Designing a nanobody against a biofilm growth-associated repressor

The target is the biofilm growth-associated repressor from Kiritimatiellales, possibly a single domain of it: MLIPMATKQTECALDKMAPEFVGQAADMLRLLAHPARLRIVDALNSMGELSVHAITEHLDIAQAATSQHLNQMRRVGLVKAERRGKEVWYSIADARPIALLNCLCNCCERNE

The starting binder is a 112-residue nanobody: EVQLVESGGGLVQAGGSLRLSCVASGISSNLDEAAWYRQPPGNERDWVATIYKDETGYADSVKGRFTVSRDNAKNTLYLQMNSLEPEDTATYYCWDRRNRIWGQGTLVTVSS

The predicted pose of the binder on its target:
């Protein structure tokens, strides 16, 4: 295979990472292994901050289910919440899911 | 075909103000799920502000200084930028989520 590489990222070696980092990465991947949570990350990345109401309309699911996803994501530090009047607004608190999504999207576009 | 055209950029001194406009043409209904982004020279595109129906959100760096608004009758999204700082220098892009399109951008330069 002769595909030229314009930029080579630093090679990642899990053996050189602290064990707690590897565990945290696995936990993040486990949580993101849900279509609704991936869509939440995508929506917040696209729109910056969104209310629970707006996220619910975007996902087209029950608000209780949306809130459950957001609470799970908040507890592990992937998103943060801020109350603004009667609504709770969410934003990305951890950039790693955004990088993962960009990698996955780029790989799919290249391998079609 | 739907197009977004930004305007209102230019050179302004620090502490000054500018108002950006983004006019949607074609099938775009009213820019009710839309955002402003900016790309500083040599950097990645950063989220600035969002409008989702009647709700608005802002990046921490612009809160209290920038205001996003929309005029449904004119199919136009606005970004009022006050108290501009040199760090606000960037090409500003309009994003319409419904049609998943970007405008061409309008350059804002803030001199010290």
């Amino acid at each position: 295979m002769l595909i030229p590489m314009a930029t080579k990222q630093t090679e990642c070696a899990l053996d050189k990472m602290a064990p707690e980092f590897v565990g945290q990465a696995a936990d993040m991947l486990r949580l993101l292994a849900h279509p609704a949570r991936l869509r939440i990350v995508d929506a917040l990345n696209s729109m910056g901050e969104l209310s629970v109401h707006a996220i619910t309309e975007h996902l087209d699911i029950a608000q209780a289910a949306t809130s459950q996803h957001l609470n799970q994501m908040r507890r592990v530090g992937l998103v943060k919440a801020e109350r603004r009047g009667k609504e709770v607004w969410y934003s990305i608190a951890d950039a790693r899911p955004i990088a993962l999504l960009n990698c996955l999207c780029n790989c799919c576009e290249r391998n079609e | 075909e739907v197009q977004l055209v930004e305007s209102g950029g230019g050179l302004v001194q620090a502490g000054g103000s500018l108002r950006l406009s983004c006019v949607a043409s074609g099938i775009s209904s009213n820019l009710d799920e839309a955002a402003w982004y900016r790309q500083p020279p040599g950097n990645e595109r950063d989220w600035v502000a969002t409008i989702y129906k009647d709700e608005t959100g802002y990046a921490d760096s612009v809160k209290g200084r920038f205001t996003v608004s929309r005029d449904n009758a004119k199919n136009t999204l606005y970004l009022q930028m006050n108290s501009l700082e040199p760090e606000d220098t960037a090409t500003y892009y309009c994003w319409d989520r419904r049609n998943r399109i970007w405008g061409q951008g309008t350059l804002v330069t803030v001199s010290s």

The target site combines helical residues (Asp42, Ala43, Asn45, Ser46, Met47, His53, Ala54, Glu57, His58), a loop from Gly48 to Ser51, and strand residues Arg84, Glu87 and Trp89. Numbering is sequential along each chain rather than by an antibody scheme. All structures and binding changes here are computed, and none is measured experimentally. Each round mutates the incumbent, the best design so far, and is compared with it.

The starting nanobody has no reliably modelled position on the target, so its contacts are unknown. What does p.Ala34Leu, a larger aliphatic side chain in its CDR1 loop, do? Predicted affinity falls. The binding position stays uncertain, leaving no contacts to explain why.

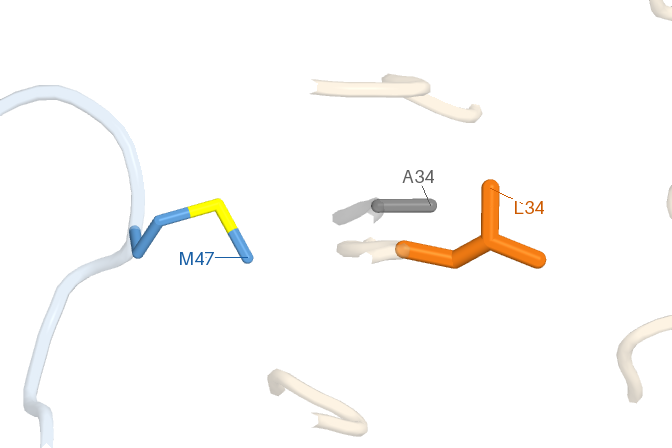
The binder's p.Ala34Leu near target Met47, with the old side chain gray, the new one orange and target residues blue. These views use one predicted model apiece and draw its polar contacts as dashes; the text counts only contacts that most of the models share.

What about p.Ala34Lys/p.Lys53His/p.Thr56Tyr, which puts a charge in CDR1 and two rings in CDR2? The calculation disfavors the combination. With placement still unresolved, no single mutation can be blamed.

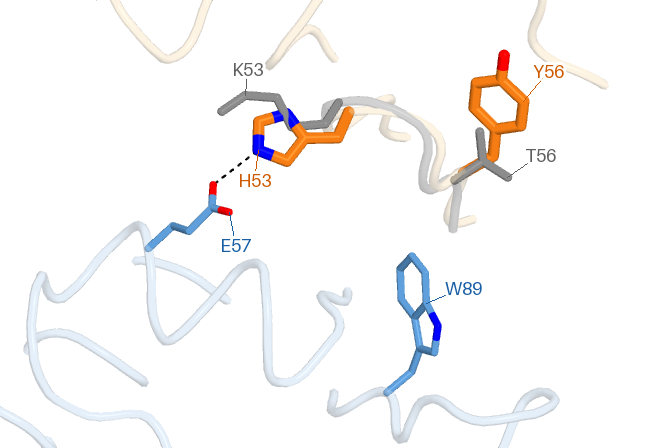
The p.Lys53His/p.Thr56Tyr mutations with target Glu57 and Trp89.

How does p.Ala34Val/p.Tyr52Lys fare, pairing a branched side chain in CDR1 with a cation in CDR2? It is predicted to impair binding, and again there is no dependable interface to interpret.

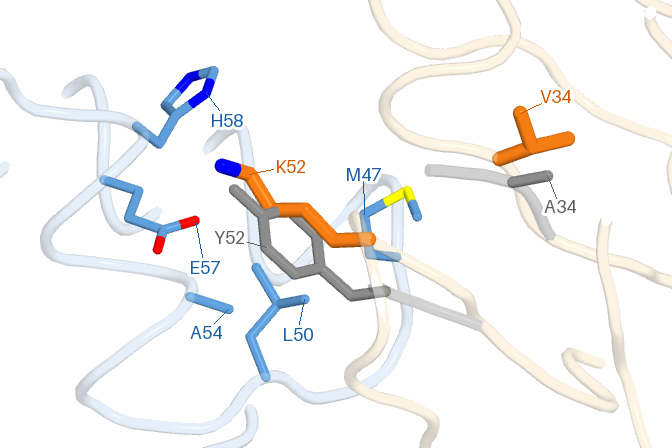
The p.Ala34Val/p.Tyr52Lys mutations with target Met47, Leu50, Ala54, Glu57 and His58.

What follows from reversing a CDR2 charge with p.Glu55Arg? Predicted affinity drops. The complex remains ill-defined, and the starting sequence stays the incumbent.

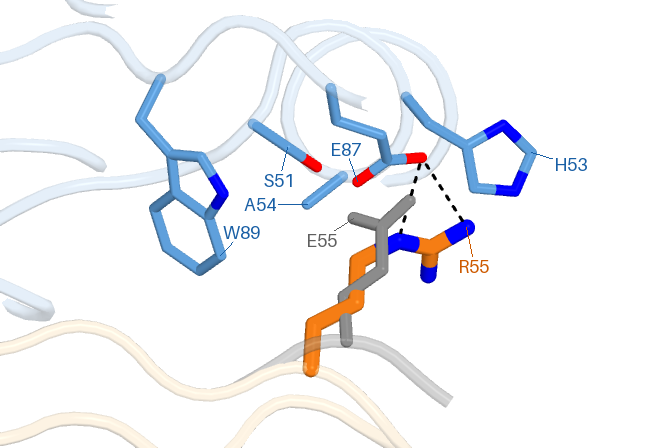
The p.Glu55Arg mutation with target Ser51, His53, Ala54, Glu87 and Trp89.

And if p.Glu33Phe trades a CDR1 acid for an aromatic ring? Predicted affinity rises sharply, and this variant becomes the incumbent. The nanobody now has a defined position, with Phe33 resting against the target's Met47, Leu50 and His58. This largely nonpolar patch probably welcomes a ring, whereas a carboxylate would give up its water for little return.

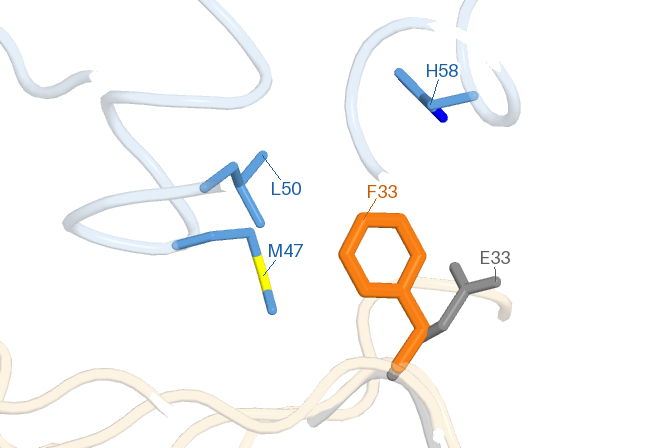
The p.Glu33Phe mutation with target Met47, Leu50 and His58.

In CDR2, the binder's Tyr52 lies against target Ala54 and Glu57, hydrogen-bonding to the latter. Its Glu55 hydrogen-bonds to target Ser51 and rests on Trp89, close to the like charge of Glu87, while its Thr56 grazes Arg84 and Trp89. What does p.Tyr52His/p.Glu55Leu/p.Thr56Met do? The calculation strongly disfavors it. His52 keeps the hydrogen bond but packs only on Ala54, Leu55 meets Glu87 and Trp89 without bonding to Ser51, and Met56 just brushes Trp89. The lost packing and hydrogen bond may outweigh the relief of charge repulsion, even though the binder's Arg97 and Arg98 gain contacts with target His58 and Glu57, respectively.

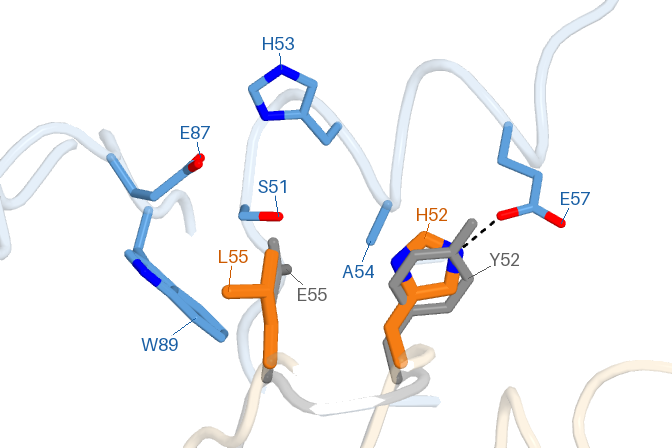
The p.Tyr52His/p.Glu55Leu mutations with target Ser51, His53, Ala54, Glu57, Glu87 and Trp89.

The binder's Thr50 touches target Met47 and hydrogen-bonds to its backbone, and Tyr52 still engages Ala54 and Glu57. What happens when both shrink, in p.Thr50Ser/p.Tyr52Ser? The pair is predicted to improve binding and is carried forward. Ser50 preserves both interactions with Met47, but Ser52 only skims Leu50, Ala54 and His58, and the binder's Ala35 loses its contact with Met47. These contacts do not account for the gain.

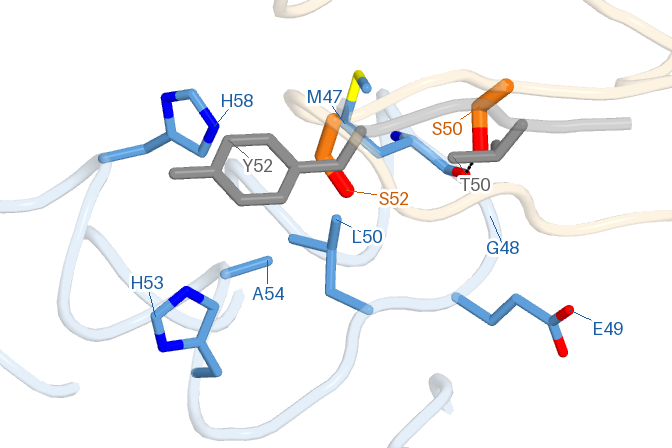
The p.Thr50Ser/p.Tyr52Ser mutations with target Met47, Leu50, Ala54 and His58.

The binder's Thr56 now grazes only target Trp89. What comes of removing its methyl group with p.Thr56Ser? Predicted affinity is essentially unchanged, and the incumbent stays. Ser56 makes the same faint contact, suggesting that the methyl contributes little.

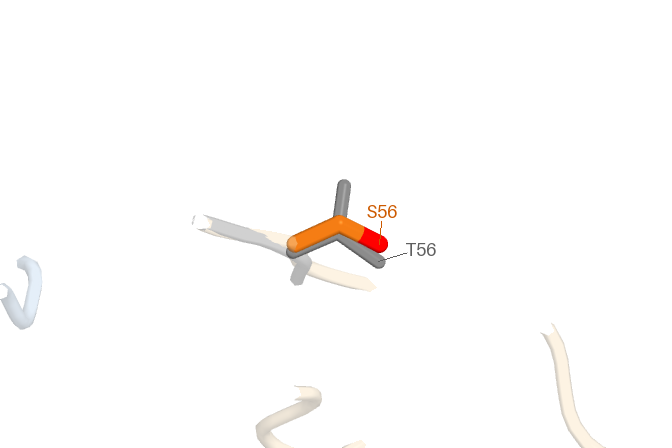
The p.Thr56Ser mutation, with no target residue near enough to be drawn.

Next door, the binder's Gly57 lightly touches target Glu49 and Trp89. How does p.Gly57Lys fare? Predicted affinity falls steeply, and the nanobody can no longer be placed reliably. Although a lysine could in principle pair with Glu49, there may be no room for a side chain, or CDR2 may need a backbone shape that glycine adopts most easily.

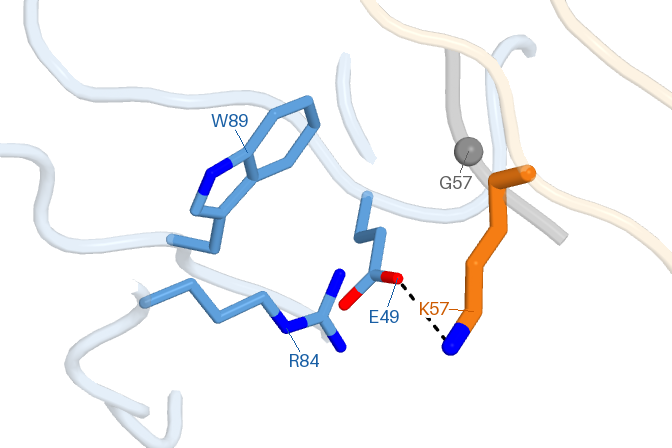
The p.Gly57Lys mutation with target Glu49, Arg84 and Trp89.

The binder's Ala34 brushes target Met47, and its Ser52 skims Leu50, Ala54 and His58. In CDR3, Arg97 forms a salt bridge with target Asp42, hydrogen-bonds to Ser46 and lies against Ala43 and Met47. What is the effect of p.Ala34Leu/p.Ser52Phe/p.Arg97Met? The calculation favors it, and all three mutations enter the incumbent. Met97 gives up the polar bonds but nestles against Ala43, Ser46, Met47 and His58. Phe52 covers Ala54 and Glu57, and Phe33 now reaches Ala54 too. Broader nonpolar packing is a plausible cause, though the credit cannot be divided. Leu34, disfavored alone in the starting sequence, makes only marginal contact with Met47 and may be a passenger.

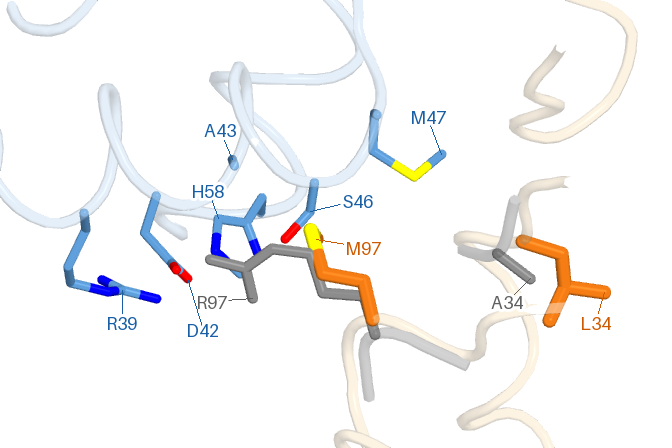
The p.Ala34Leu/p.Arg97Met mutations with target Asp42, Ala43, Ser46, Met47 and His58.

Phe33 now sits on the target's Met47, Leu50, Ala54 and His58, with Leu34 at the edge of Met47. The binder's Glu55 hydrogen-bonds to target Ser51 and His53 and rests on Trp89, still near Glu87. Where does p.Phe33Trp/p.Leu34Val/p.Glu55Gln lead? Predicted affinity declines. Trp33 and Val34 touch the same residues as their predecessors, while Gln55 keeps Ser51 and Trp89 but exchanges the His53 bond for one to Glu87. Phe52 shifts from Glu57 toward Met47, Leu50 and Trp89. The larger ring may disturb the fit, or the His53 bond may matter, but the contacts do not settle which.

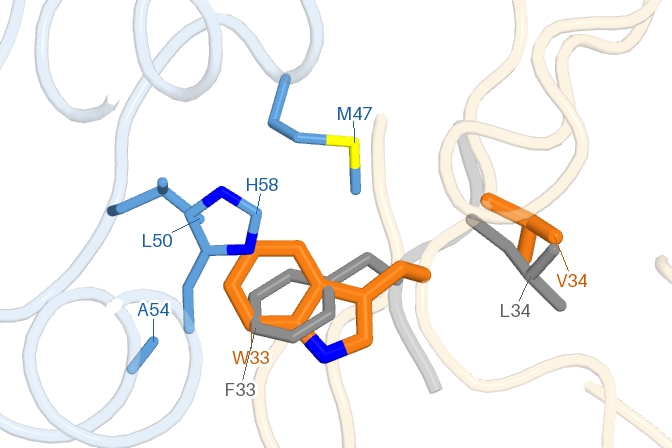
The p.Phe33Trp/p.Leu34Val mutations with target Met47, Leu50, Ala54 and His58.

The incumbent's Phe33 and Met97 both press on target Met47 and His58, while its Thr56 lightly meets Glu49, Arg84 and Trp89. What does p.Phe33Asn/p.Thr56Phe/p.Met97Ala bring? It is predicted to impair binding severely. Asn33 only grazes Met47 and His58, Ala97 only grazes Ser46 and Met47, and Phe56 remains peripheral. Stripping two large side chains from the nonpolar patch is the likely cost. New contacts from the binder's Phe52 to His58 and from its Lys53 to Glu57, the latter a salt bridge, do not compensate.

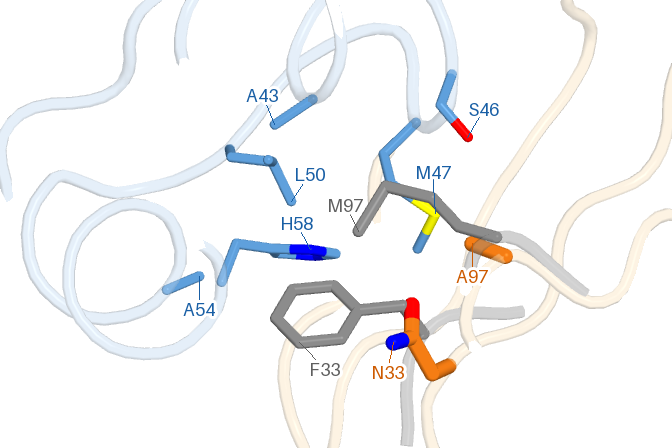
The p.Phe33Asn/p.Met97Ala mutations with target Ala43, Ser46, Met47, Leu50, Ala54 and His58.

The binder's Ile51 scarcely reaches target Met47, and its Glu55 bonds to Ser51 and His53. How does the calculation treat p.Ile51Tyr/p.Glu55Met? It disfavors the pair. Tyr51 adds no real contact, and Met55 lies against His53 and Trp89 without either hydrogen bond. Despite a salt bridge gained between binder Lys53 and target Glu57, this result again suggests that Glu55's polar bonds are worth its proximity to Glu87, although Tyr51 could share the blame.

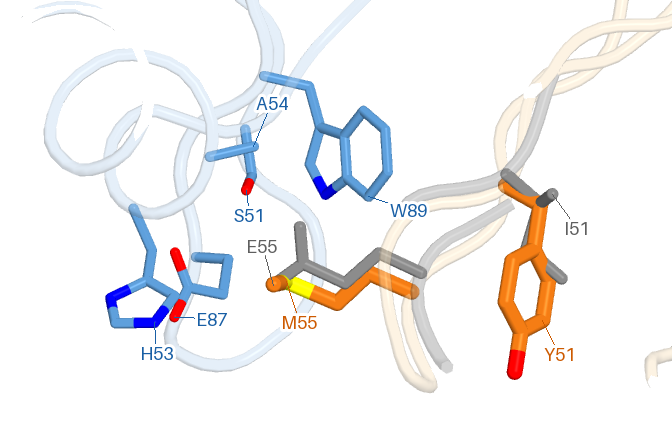
The p.Ile51Tyr/p.Glu55Met mutations with target Ser51, His53, Ala54, Glu87 and Trp89.

Between Ile51 at the fringe of Met47, Phe52 on Ala54 and Glu57, and Gly57 beside Glu49 and Trp89, the binder's CDR2 spans much of the target site. What happens with p.Ile51Trp/p.Phe52Tyr/p.Gly57Phe? Predicted affinity plunges, and the modelled position becomes unreliable. Tyrosine at 52 was compatible with a defined interface earlier, so suspicion falls on the added bulk at 51 and especially 57, where lysine alone had a similar effect.

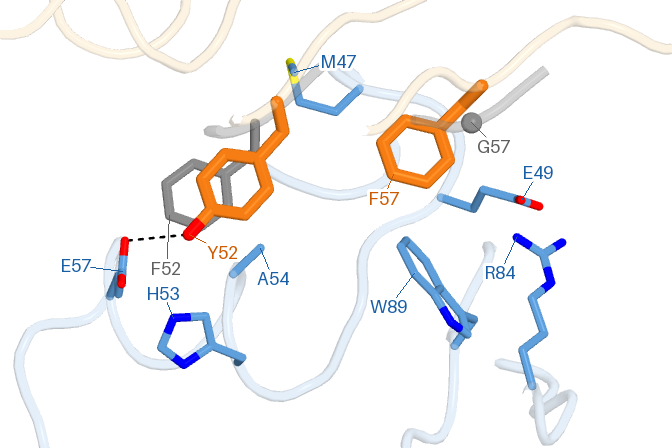
The p.Phe52Tyr/p.Gly57Phe mutations with target Met47, Glu49, Ala54, Glu57 and Trp89.

The binder's Ile51 and Gly57 touch the target only lightly, whereas Arg100 in CDR3 forms a salt bridge with target Asp42. What results from p.Ile51Gly/p.Gly57Gln/p.Arg100Ser? The calculation disfavors it heavily and yields no trustworthy placement. Serine cannot form that salt bridge and glycine at 51 may loosen the nanobody's own packing, but replacing Gly57 could be enough by itself.

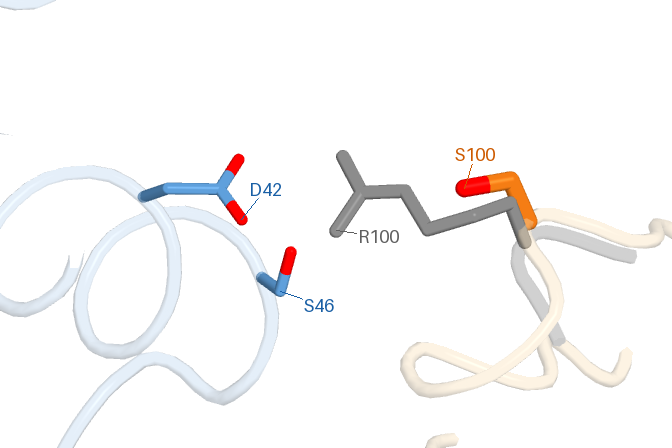
The p.Arg100Ser mutation, overlaid on the incumbent's pose, with target Asp42 and Ser46.

With the binder's Leu34 brushing target Met47 and its Phe52 covering Ala54 and Glu57, what does p.Leu34Gly/p.Phe52Leu do? Predicted affinity falls a long way, and the interface is no longer well defined. Since even serine at 52 allowed a defined interface, losing the ring is an incomplete explanation. Glycine at 34 may destabilize the backbone that presents Phe33, though neither mutation is tested alone.

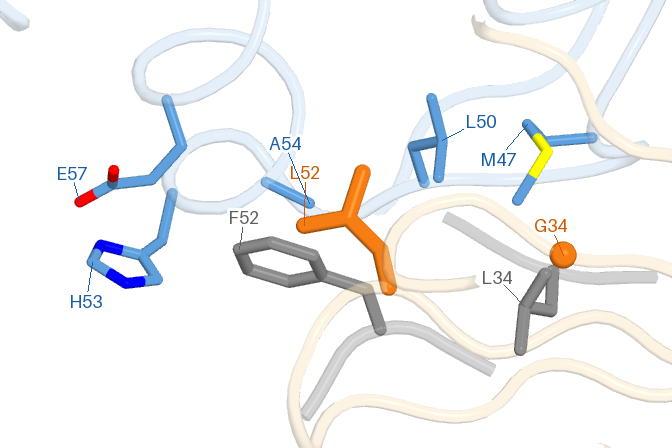
The p.Leu34Gly/p.Phe52Leu mutations with target Met47, Leu50, His53, Ala54 and Glu57.

The best design overall differs from the start by p.Glu33Phe/p.Ala34Leu/p.Thr50Ser/p.Tyr52Phe/p.Arg97Met, with far higher predicted affinity and a confidently modelled interface: EVQLVESGGGLVQAGGSLRLSCVASGISSNLDFLAWYRQPPGNERDWVASIFKDETGYADSVKGRFTVSRDNAKNTLYLQMNSLEPEDTATYYCWDMRNRIWGQGTLVTVSS

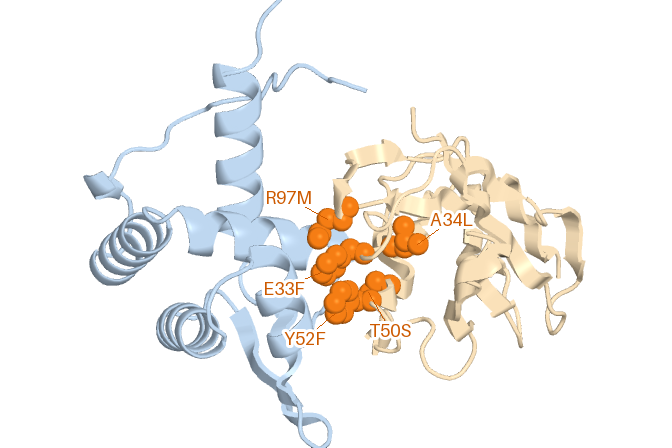
The whole final complex, with the target pale blue, the binder pale orange and side chains that differ from the start as orange spheres.

What, then, does this target want? The predictions favor large nonpolar side chains around its Met47, Leu50, Ala54 and His58. Phenylalanine at binder position 33 has the clearest support, while Met97 and Phe52 extend the packing but were favored only as part of a group. The target's exposed backbone offers hydrogen bonds, at Met47 to the binder's Ser50 and framework Trp47, at Asn45 and Ser46 to framework Tyr37, and at Glu49 to the backbone of Tyr58. At the margins, the favored design keeps Glu55 to bond with target Ser51 and His53, and Arg100 to pair with Asp42.

The predictions argue most clearly against replacing the binder's Gly57 or leaving an acid at 33. From combined mutations, they also caution against small side chains at 33 and 97, glycine at 34, changes to Ile51, and swapping Glu55 for a side chain that cannot make its hydrogen bonds.